# Pairing a Minibinder with a Drosophilinae SCP Domain-Containing Protein

A strand edge offers backbone hydrogen bonds, nonpolar side chains need a close fit, and charges are costly to remove from water without a partner. This site on an SCP domain-containing protein from Drosophilinae poses all these problems together to a 64-residue minibinder. Every structure and outcome here is computed, and none has been confirmed by experiment.

Target sequence: MLAIFLAIVLTIFPAHSWDYCEEHWCSRPNDHVACNNNGSFGPHCQQEARLMPLSSQLQQFIVHEVNFYRNQVASGRFSDFGPAHRMATVRWDPELAQLAELAAKRCSLSADICRNTKRFKHVGQLTGHVIFSVGRHNDMKLLRHKIGNWFAQYKRATSQLGAADPISDITSFRQLMQERATYMGCGVLRQRRLQRWHQQFIVCNFAREDAAHEPAYEVAPRAAAGCKSGPNPKYPHLCALEEHYDVNAVDRYYKKPVQNIKEHSKKSPLNIKILYNEPKRIKVLKTL

Starting binder: MSFIEEMLKALKKGEAVVVELDENKDKREKQFLEIKKELDKDGSIYIIVPDDDNPDEYTIYIDD

Computed backbone of the complex, before any changes:
């Protein structure tokens, strides 16, 4: 009589749900996305809404796309942006991803109120969506289009990246360029929106939120000049993975130079309209 | 050539198209529905990427 016990090592993982209703997570009790949240899909979700699982390969792809863009700007050779003094390399974080999945289950483009963790007291968030025809799609291509779309806001940012109080139409780009955002995690939800169209929400949490009153990153004469651990060999304008950041520090010493930062934002759009169903403009992009 | 014809011509060449829709939400929704209706006519696969900070801006790709 020998019972072969497959020693199923019941690894008792600590419960992944901290008590996020506690007062120290957020400004108010119950503001946390995970407080009193059983993981149900929200009331704005369509039928057949489901999370898209992010494999290790898709997680690495997302992190690579973000680091690629951070490295490109950090070089100081992209558009009018100066070299980054100490731009972090971003890594994937499972807790930030789990919280992003909870936010994605709301089927809403609005940011959640608070998604802080024990390690990260100022977690930033990007939310977005893509709409695509029913049919076969490449999951990486859909993700690339959205992340690239967040980055493409750089075209509106020529005067705003280092300024406090930037215009509101570049906040996705600024979050991507946040110097101390050392970790990220995303959640992705798909649903059928219309007869022949799907909608994919993406929510990405970042270890450090962009703050409107601070530059997204510190400019220096040379990229990575402030990296105490040296540059990352894969992203040579970012700091090595070993670089230590005080992600939770609040910078109170930065002051905007005293000058007129009021842009002549032009285009008062209050032109009289004729009731036509025409877009205001179209631009064709060559796909090399 | 109409706006829709210009958009479709570029998409069929495999080019991406950026459109700026009306700033008025109700007109913008009508324009968006018309664009989707036209894209549905030919069985091709399209990806529409709304800008997350500028509600008027959309980028459209054909996914061949």

The binder's second strand pairs with target Ile131 and Ser133, its first strand touches target Lys283, and its second helix covers target Trp197. Each mutant is compared with the reference, the best design so far. All substitutions are in the binder, and residues numbered above 64 belong to the target.

## 1. Phe32→Leu

Phe32→Leu leaves predicted binding about unchanged. Phe32, in the second helix, rests against target Ile131, whereas the smaller leucine finds no lasting partner. Binder Ile48 also loses its packing there, while Glu20 gains a salt bridge to target Lys286. The ring appears dispensable, or its loss is offset. The reference stays.

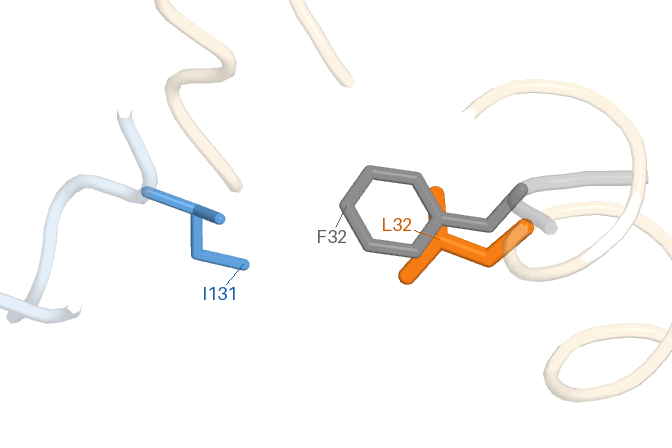
Phe32→Leu beside target Ile131, with the old side chain gray, the new one orange and target residues blue. Here and below, any dashes link polar atoms that lie close in one sampled model; only those that persist from model to model count as bonds in the text.

## 2. Val17→Ala, Glu20→Tyr, Glu23→Val

With Val17→Ala, Glu20→Tyr and Glu23→Val, predicted binding weakens sharply. In the reference, first-strand Val17 only grazes target Lys283, and neither glutamate holds a steady contact. The mutant cannot be placed reliably on the target, so the contacts do not explain the loss. None is kept.

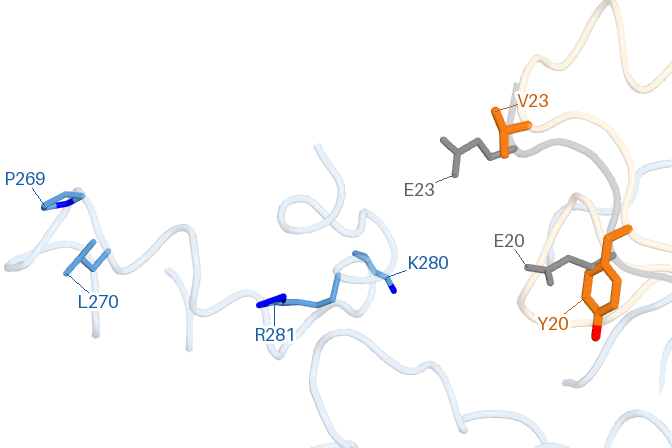
Glu20→Tyr and Glu23→Val with target Pro269, Leu270, Lys280 and Arg281.

## 3. Glu15→Tyr

Glu15→Tyr is a predicted gain for binding. The loop glutamate has no stable partner, but tyrosine lies against target Ile274 and Tyr276 as the binder shifts position. An aromatic ring plausibly suits these nonpolar surfaces better than a carboxylate. This mutant becomes the reference.

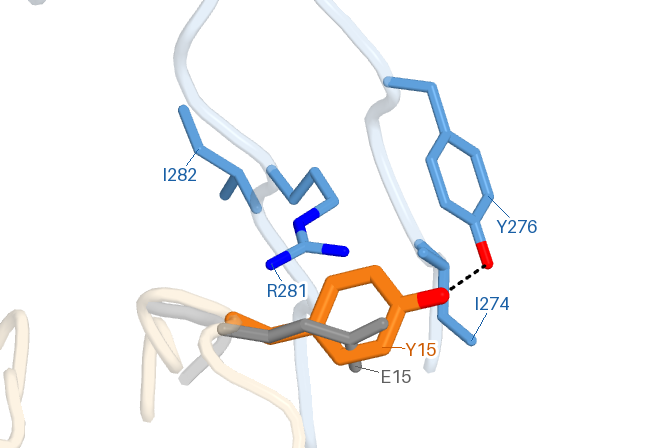
Glu15→Tyr with target Ile274, Tyr276, Arg281 and Ile282, the old binder laid onto the new pose.

## 4. Ile47→Val

Carrying Ile47→Val, the binder is expected to bind far less readily. Ile47, in the second strand, fits against target Leu142 and His145. Valine keeps Leu142 and touches Phe132 but loses His145, and binder Ile45 leaves Ser133. Isoleucine's extra carbon probably fills space between the target's strand and helix. Ile47 stays.

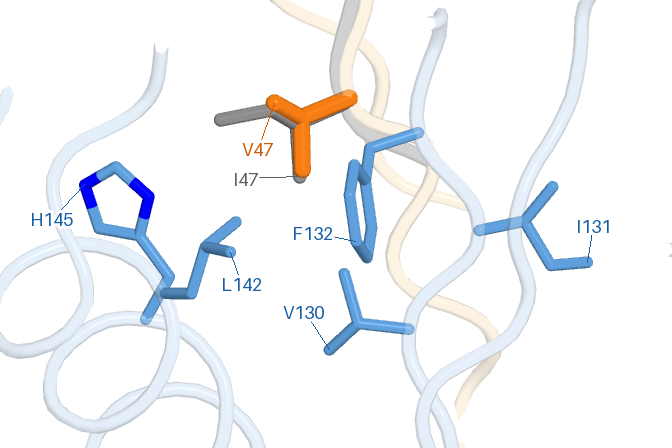
Ile47→Val with target Val130, Ile131, Phe132, Leu142 and His145.

## 5. Leu39→Tyr

Leu39→Tyr greatly weakens predicted binding relative to the reference. Leu39, in the second helix, lies against the indole of target Trp197, and the mutant has no dependable pose. A larger, hydroxyl-bearing ring may fit poorly where a compact hydrocarbon sits well. Leucine is retained.

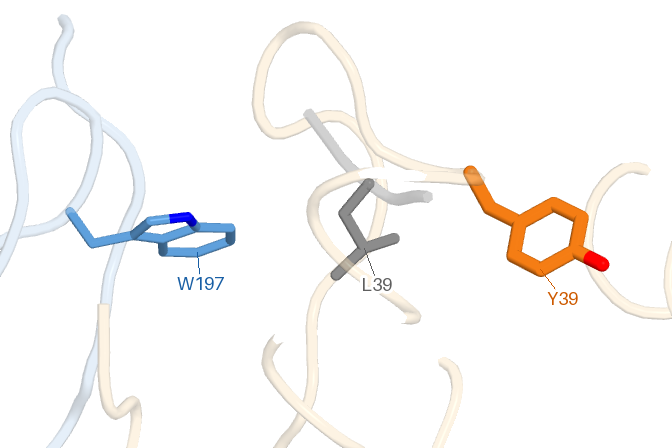
Leu39→Tyr beside target Trp197, the mutant laid onto the earlier design's pose.

## 6. Phe3→Leu, Asp63→Glu

With Phe3→Leu and Asp63→Glu, computed binding holds roughly steady. Position 3, in the first helix, trades contact with target Thr287 for Leu288. Glu63 preserves the aspartate's salt bridge to target Lys141. Both retain their chemical character, which may explain the tolerance. Neither is adopted.

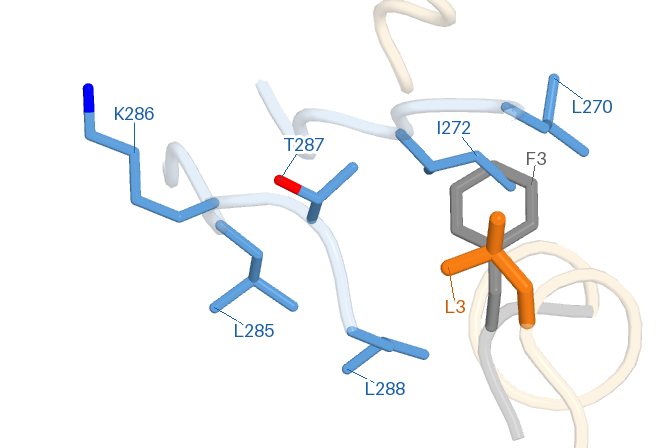
Phe3→Leu with target Leu270, Ile272 and Leu285 through Leu288.

## 7. Ala16→Leu, Tyr61→Trp

The pair Ala16→Leu and Tyr61→Trp is a large predicted loss for binding. Ala16 pairs its backbone with target Arg281 and touches Ile282, while third-strand Tyr61 rests on target His145. Either enlargement could crowd its site, but the mutant's placement is too uncertain to tell. Both are dropped.

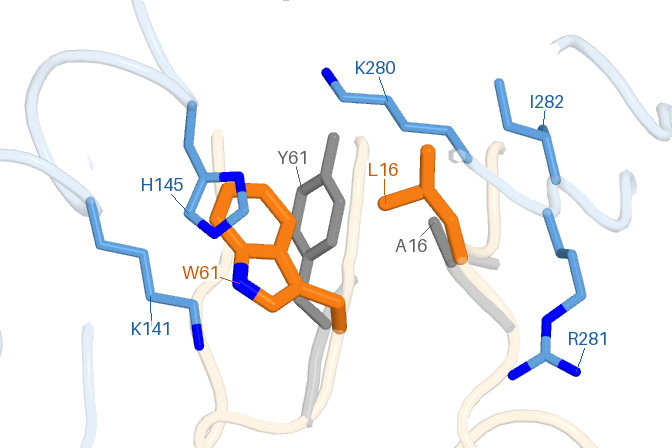
Ala16→Leu and Tyr61→Trp with target Lys141, His145 and Lys280 through Ile282, the mutant laid onto the earlier design's pose.

## 8. Leu33→Glu, Ile45→Leu

Given Leu33→Glu and Ile45→Leu, the binder is predicted to bind more readily. Position 33, in the second helix, goes from no steady contact to brushing target Leu194. Loop residue Leu45 meets target Ser133, as isoleucine does. The pose shifts, but these contacts do not account for the gain. Both substitutions enter the reference.

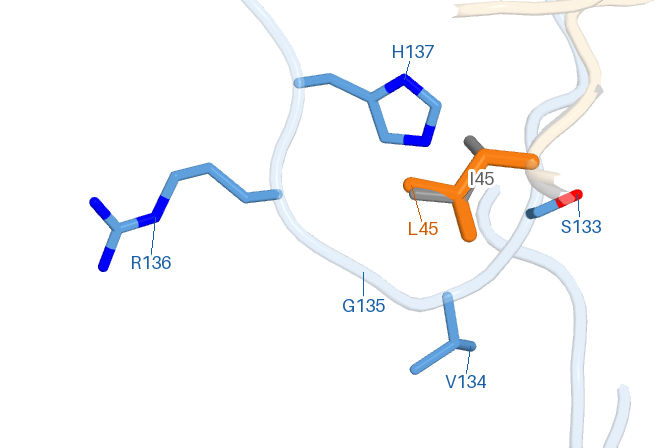
Ile45→Leu with target Ser133 through His137.

## 9. Glu20→Leu, Glu29→Asp, Asn54→Arg

Together, Glu20→Leu, Glu29→Asp and Asn54→Arg improve predicted binding. Leu20 retains the backbone hydrogen bonds to target Leu285 and Thr287 and adds nonpolar packing on Val284. Where loop residue Asn54 only skims the target, arginine forms a salt bridge with Asp169, despite approaching the like charge of Arg156. Position 29 has no steady contact in either form.

Binder Asp51 and Asp53 each give up a contact with target Gln153. The new packing and ion pair may outweigh this, though their separate effects are unknown. All three are carried forward.

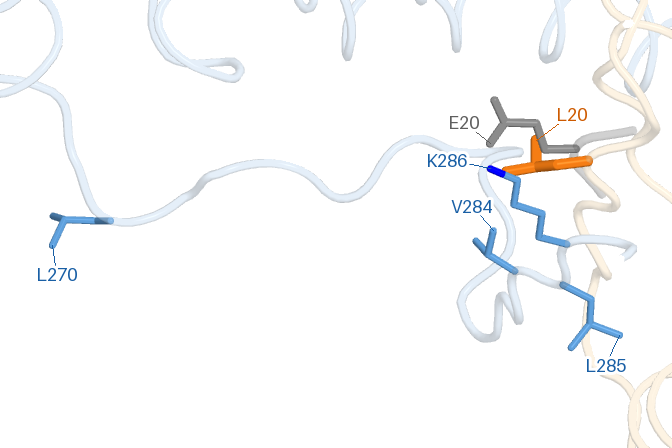
Glu20→Leu with target Leu270, Val284, Leu285 and Lys286.

## 10. Arg28→Leu, Leu45→Lys

With Arg28→Leu and Leu45→Lys, modelled binding weakens. Position 28, in the second helix, stays without a stable contact. Lys45 leaves target Ser133 to touch His137 and hydrogen-bond to the backbone of Arg136. Meanwhile binder Leu39, Tyr46 and Ile48 all lose their packing on Trp197, a cost the new contacts probably cannot repay. The reference stands.

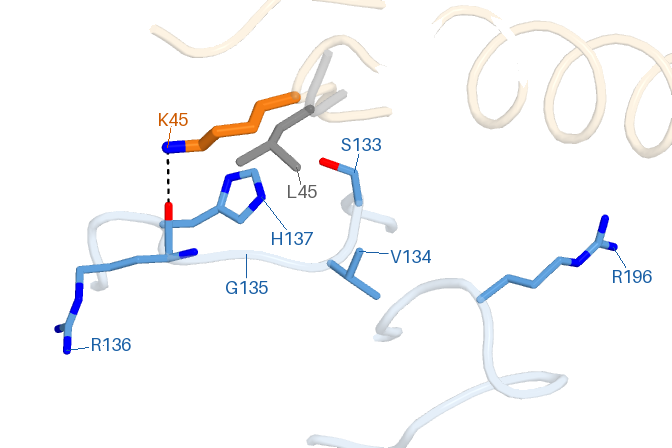
Leu45→Lys with target Ser133 through His137 and Arg196.

## 11. Leu20→Lys, Leu45→Lys, Arg54→Glu

The combination of Leu20→Lys, Leu45→Lys and Arg54→Glu is a heavy predicted loss. Lys20 keeps the strand pairing but loses target Val284, and Lys45 again exchanges Ser133 for the Arg136 backbone. Glu54 forfeits the Asp169 salt bridge and scarcely reaches Arg156. Binder Ile47 also slips off His145. Any of these could contribute, and the mutant is discarded.

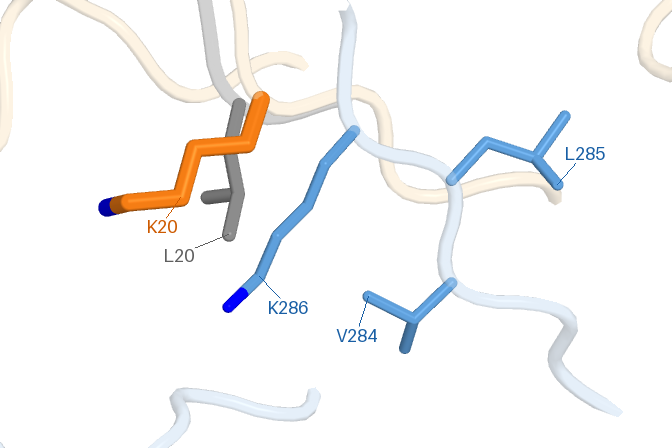
Leu20→Lys with target Val284, Leu285 and Lys286.

## 12. Leu39→Gln, Asp52→Ser

Bearing Leu39→Gln and Asp52→Ser, the binder is expected to bind less readily. Gln39 still touches target Trp197, but with a polar side chain. Loop residue Ser52 keeps the hydrogen bond to Trp150 and adds one to the Thr127 backbone, yet a neutral hydrogen bond replaces the salt bridge to Lys146. Lost charge pairing or poorer cover for the indole could be responsible. Neither substitution is kept.

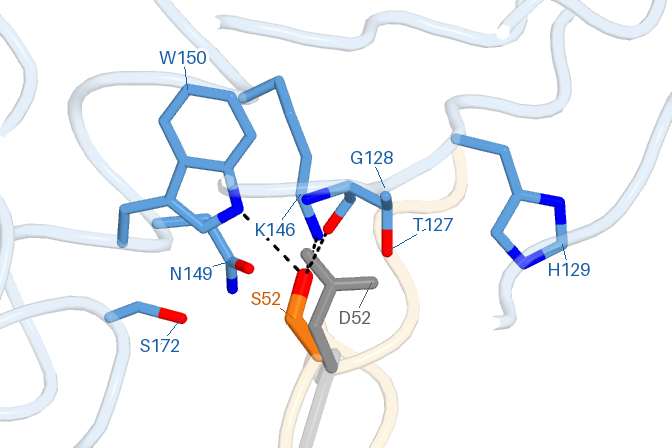
Asp52→Ser with target Thr127 through His129, Lys146, Asn149, Trp150 and Ser172.

## 13. Phe3→Tyr, Val18→Ala, Tyr46→Asn

Phe3→Tyr, Val18→Ala and Tyr46→Asn together weaken predicted binding greatly. Phe3 covers target Leu285 through Thr287, whereas tyrosine only grazes Leu285 and Lys286. Ala18 and Asn46 keep their strand hydrogen bonds and still touch Val284 and Trp197, respectively, though smaller side chains presumably bury less surface. Backbone pairing alone seems insufficient. The reference is unchanged.

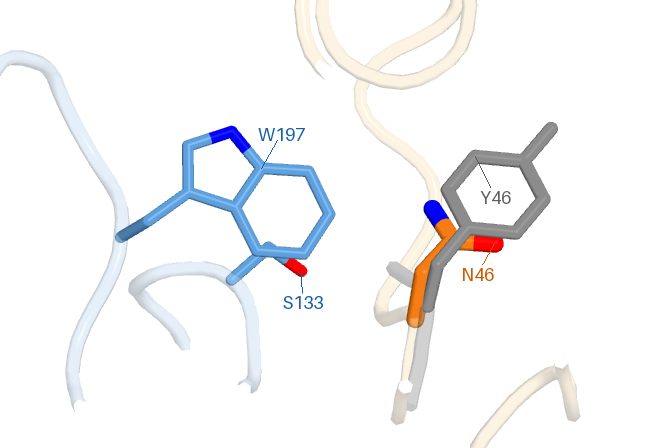
Tyr46→Asn with target Ser133 and Trp197.

## 14. Leu39→Gln, Asp40→Glu

With Leu39→Gln and Asp40→Glu, predicted binding falls steeply. Gln39 stays on target Trp197 and also reaches Ser133. Asp40, in the second helix, forms a salt bridge to Arg196 and a hydrogen bond to Trp197; glutamate loses both and merely touches Arg196. Some first-strand hydrogen bonds also disappear. The longer acid may misplace its carboxylate, although its effect is not isolated. Both are rejected.

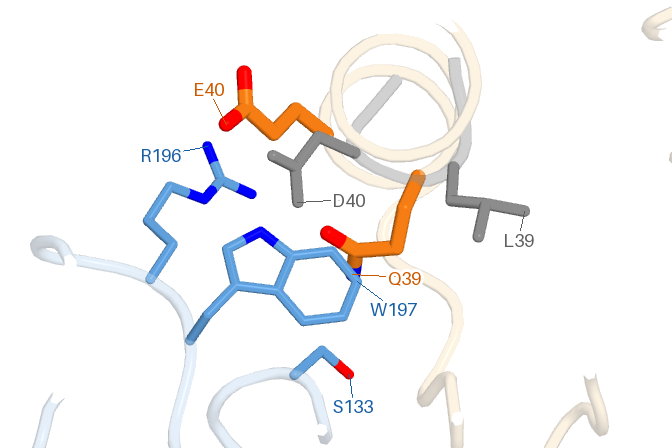
Asp40→Glu and Leu39→Gln with target Ser133, Arg196 and Trp197, the old binder laid onto the new pose.

## 15. Asp40→Glu, Leu45→Lys

Asp40→Glu with Leu45→Lys is a large predicted loss for binding. Glu40 keeps the hydrogen bond to target Trp197 but again lacks the Arg196 salt bridge. Lys45 makes only glancing contact with Ser133 and Arg136, in place of leucine's packing on Ser133. The recurring loss of the ion pair suggests that side-chain length matters along with charge. The reference stays.

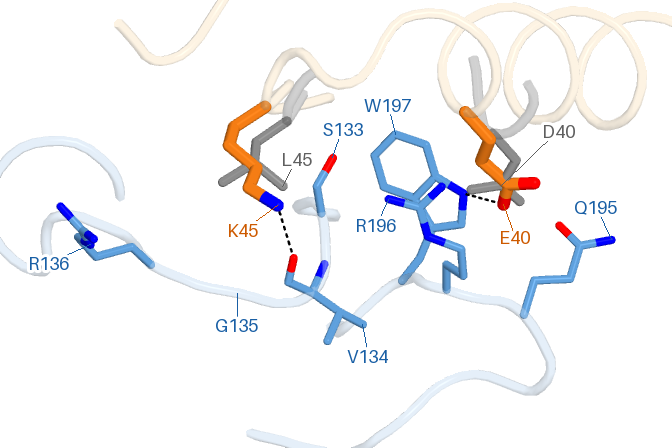
Asp40→Glu and Leu45→Lys with target Ser133 through Arg136 and Gln195 through Trp197.

## The resulting design

Mutant 9 is the best overall, with a confidently modelled interface and far better predicted binding than the start. It carries Glu15→Tyr, Glu20→Leu, Glu29→Asp, Leu33→Glu, Ile45→Leu and Asn54→Arg.

Final binder: MSFIEEMLKALKKGYAVVVLLDENKDKRDKQFEEIKKELDKDGSLYIIVPDDDRPDEYTIYIDD

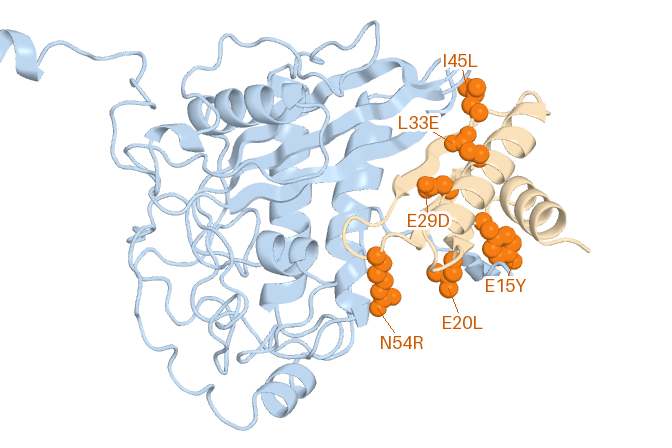
The final complex, with the target pale blue, the binder pale orange and side chains that differ from the start as orange spheres.

## What this target asks of a binder

The predictions favor backbone pairing along two target strands, Ile131 to Ser133 and Arg281 to Thr287, supported by well-fitted side chains. Single substitutions give the clearest preferences: isoleucine at binder position 47 against target Leu142 and His145, leucine at 39 against Trp197, and tyrosine at 15, which in this design lies along Arg281 to Lys283. Valine at 47 and tyrosine at 39 are best avoided, while Phe32 tolerates leucine.

Combined substitutions suggest, less firmly, nonpolar residues at binder positions 18 and 20 over target Val284, leucine at 45 and tyrosine at 46. The favored charge pairs, binder first, are Asp40 with Arg196, Asp52 with Lys146, Arg54 with Asp169, and an acid at 63 with Lys141. Gln39, Glu40 and Lys45 recur only in mutants predicted to bind worse and are disfavored, although none is tested alone.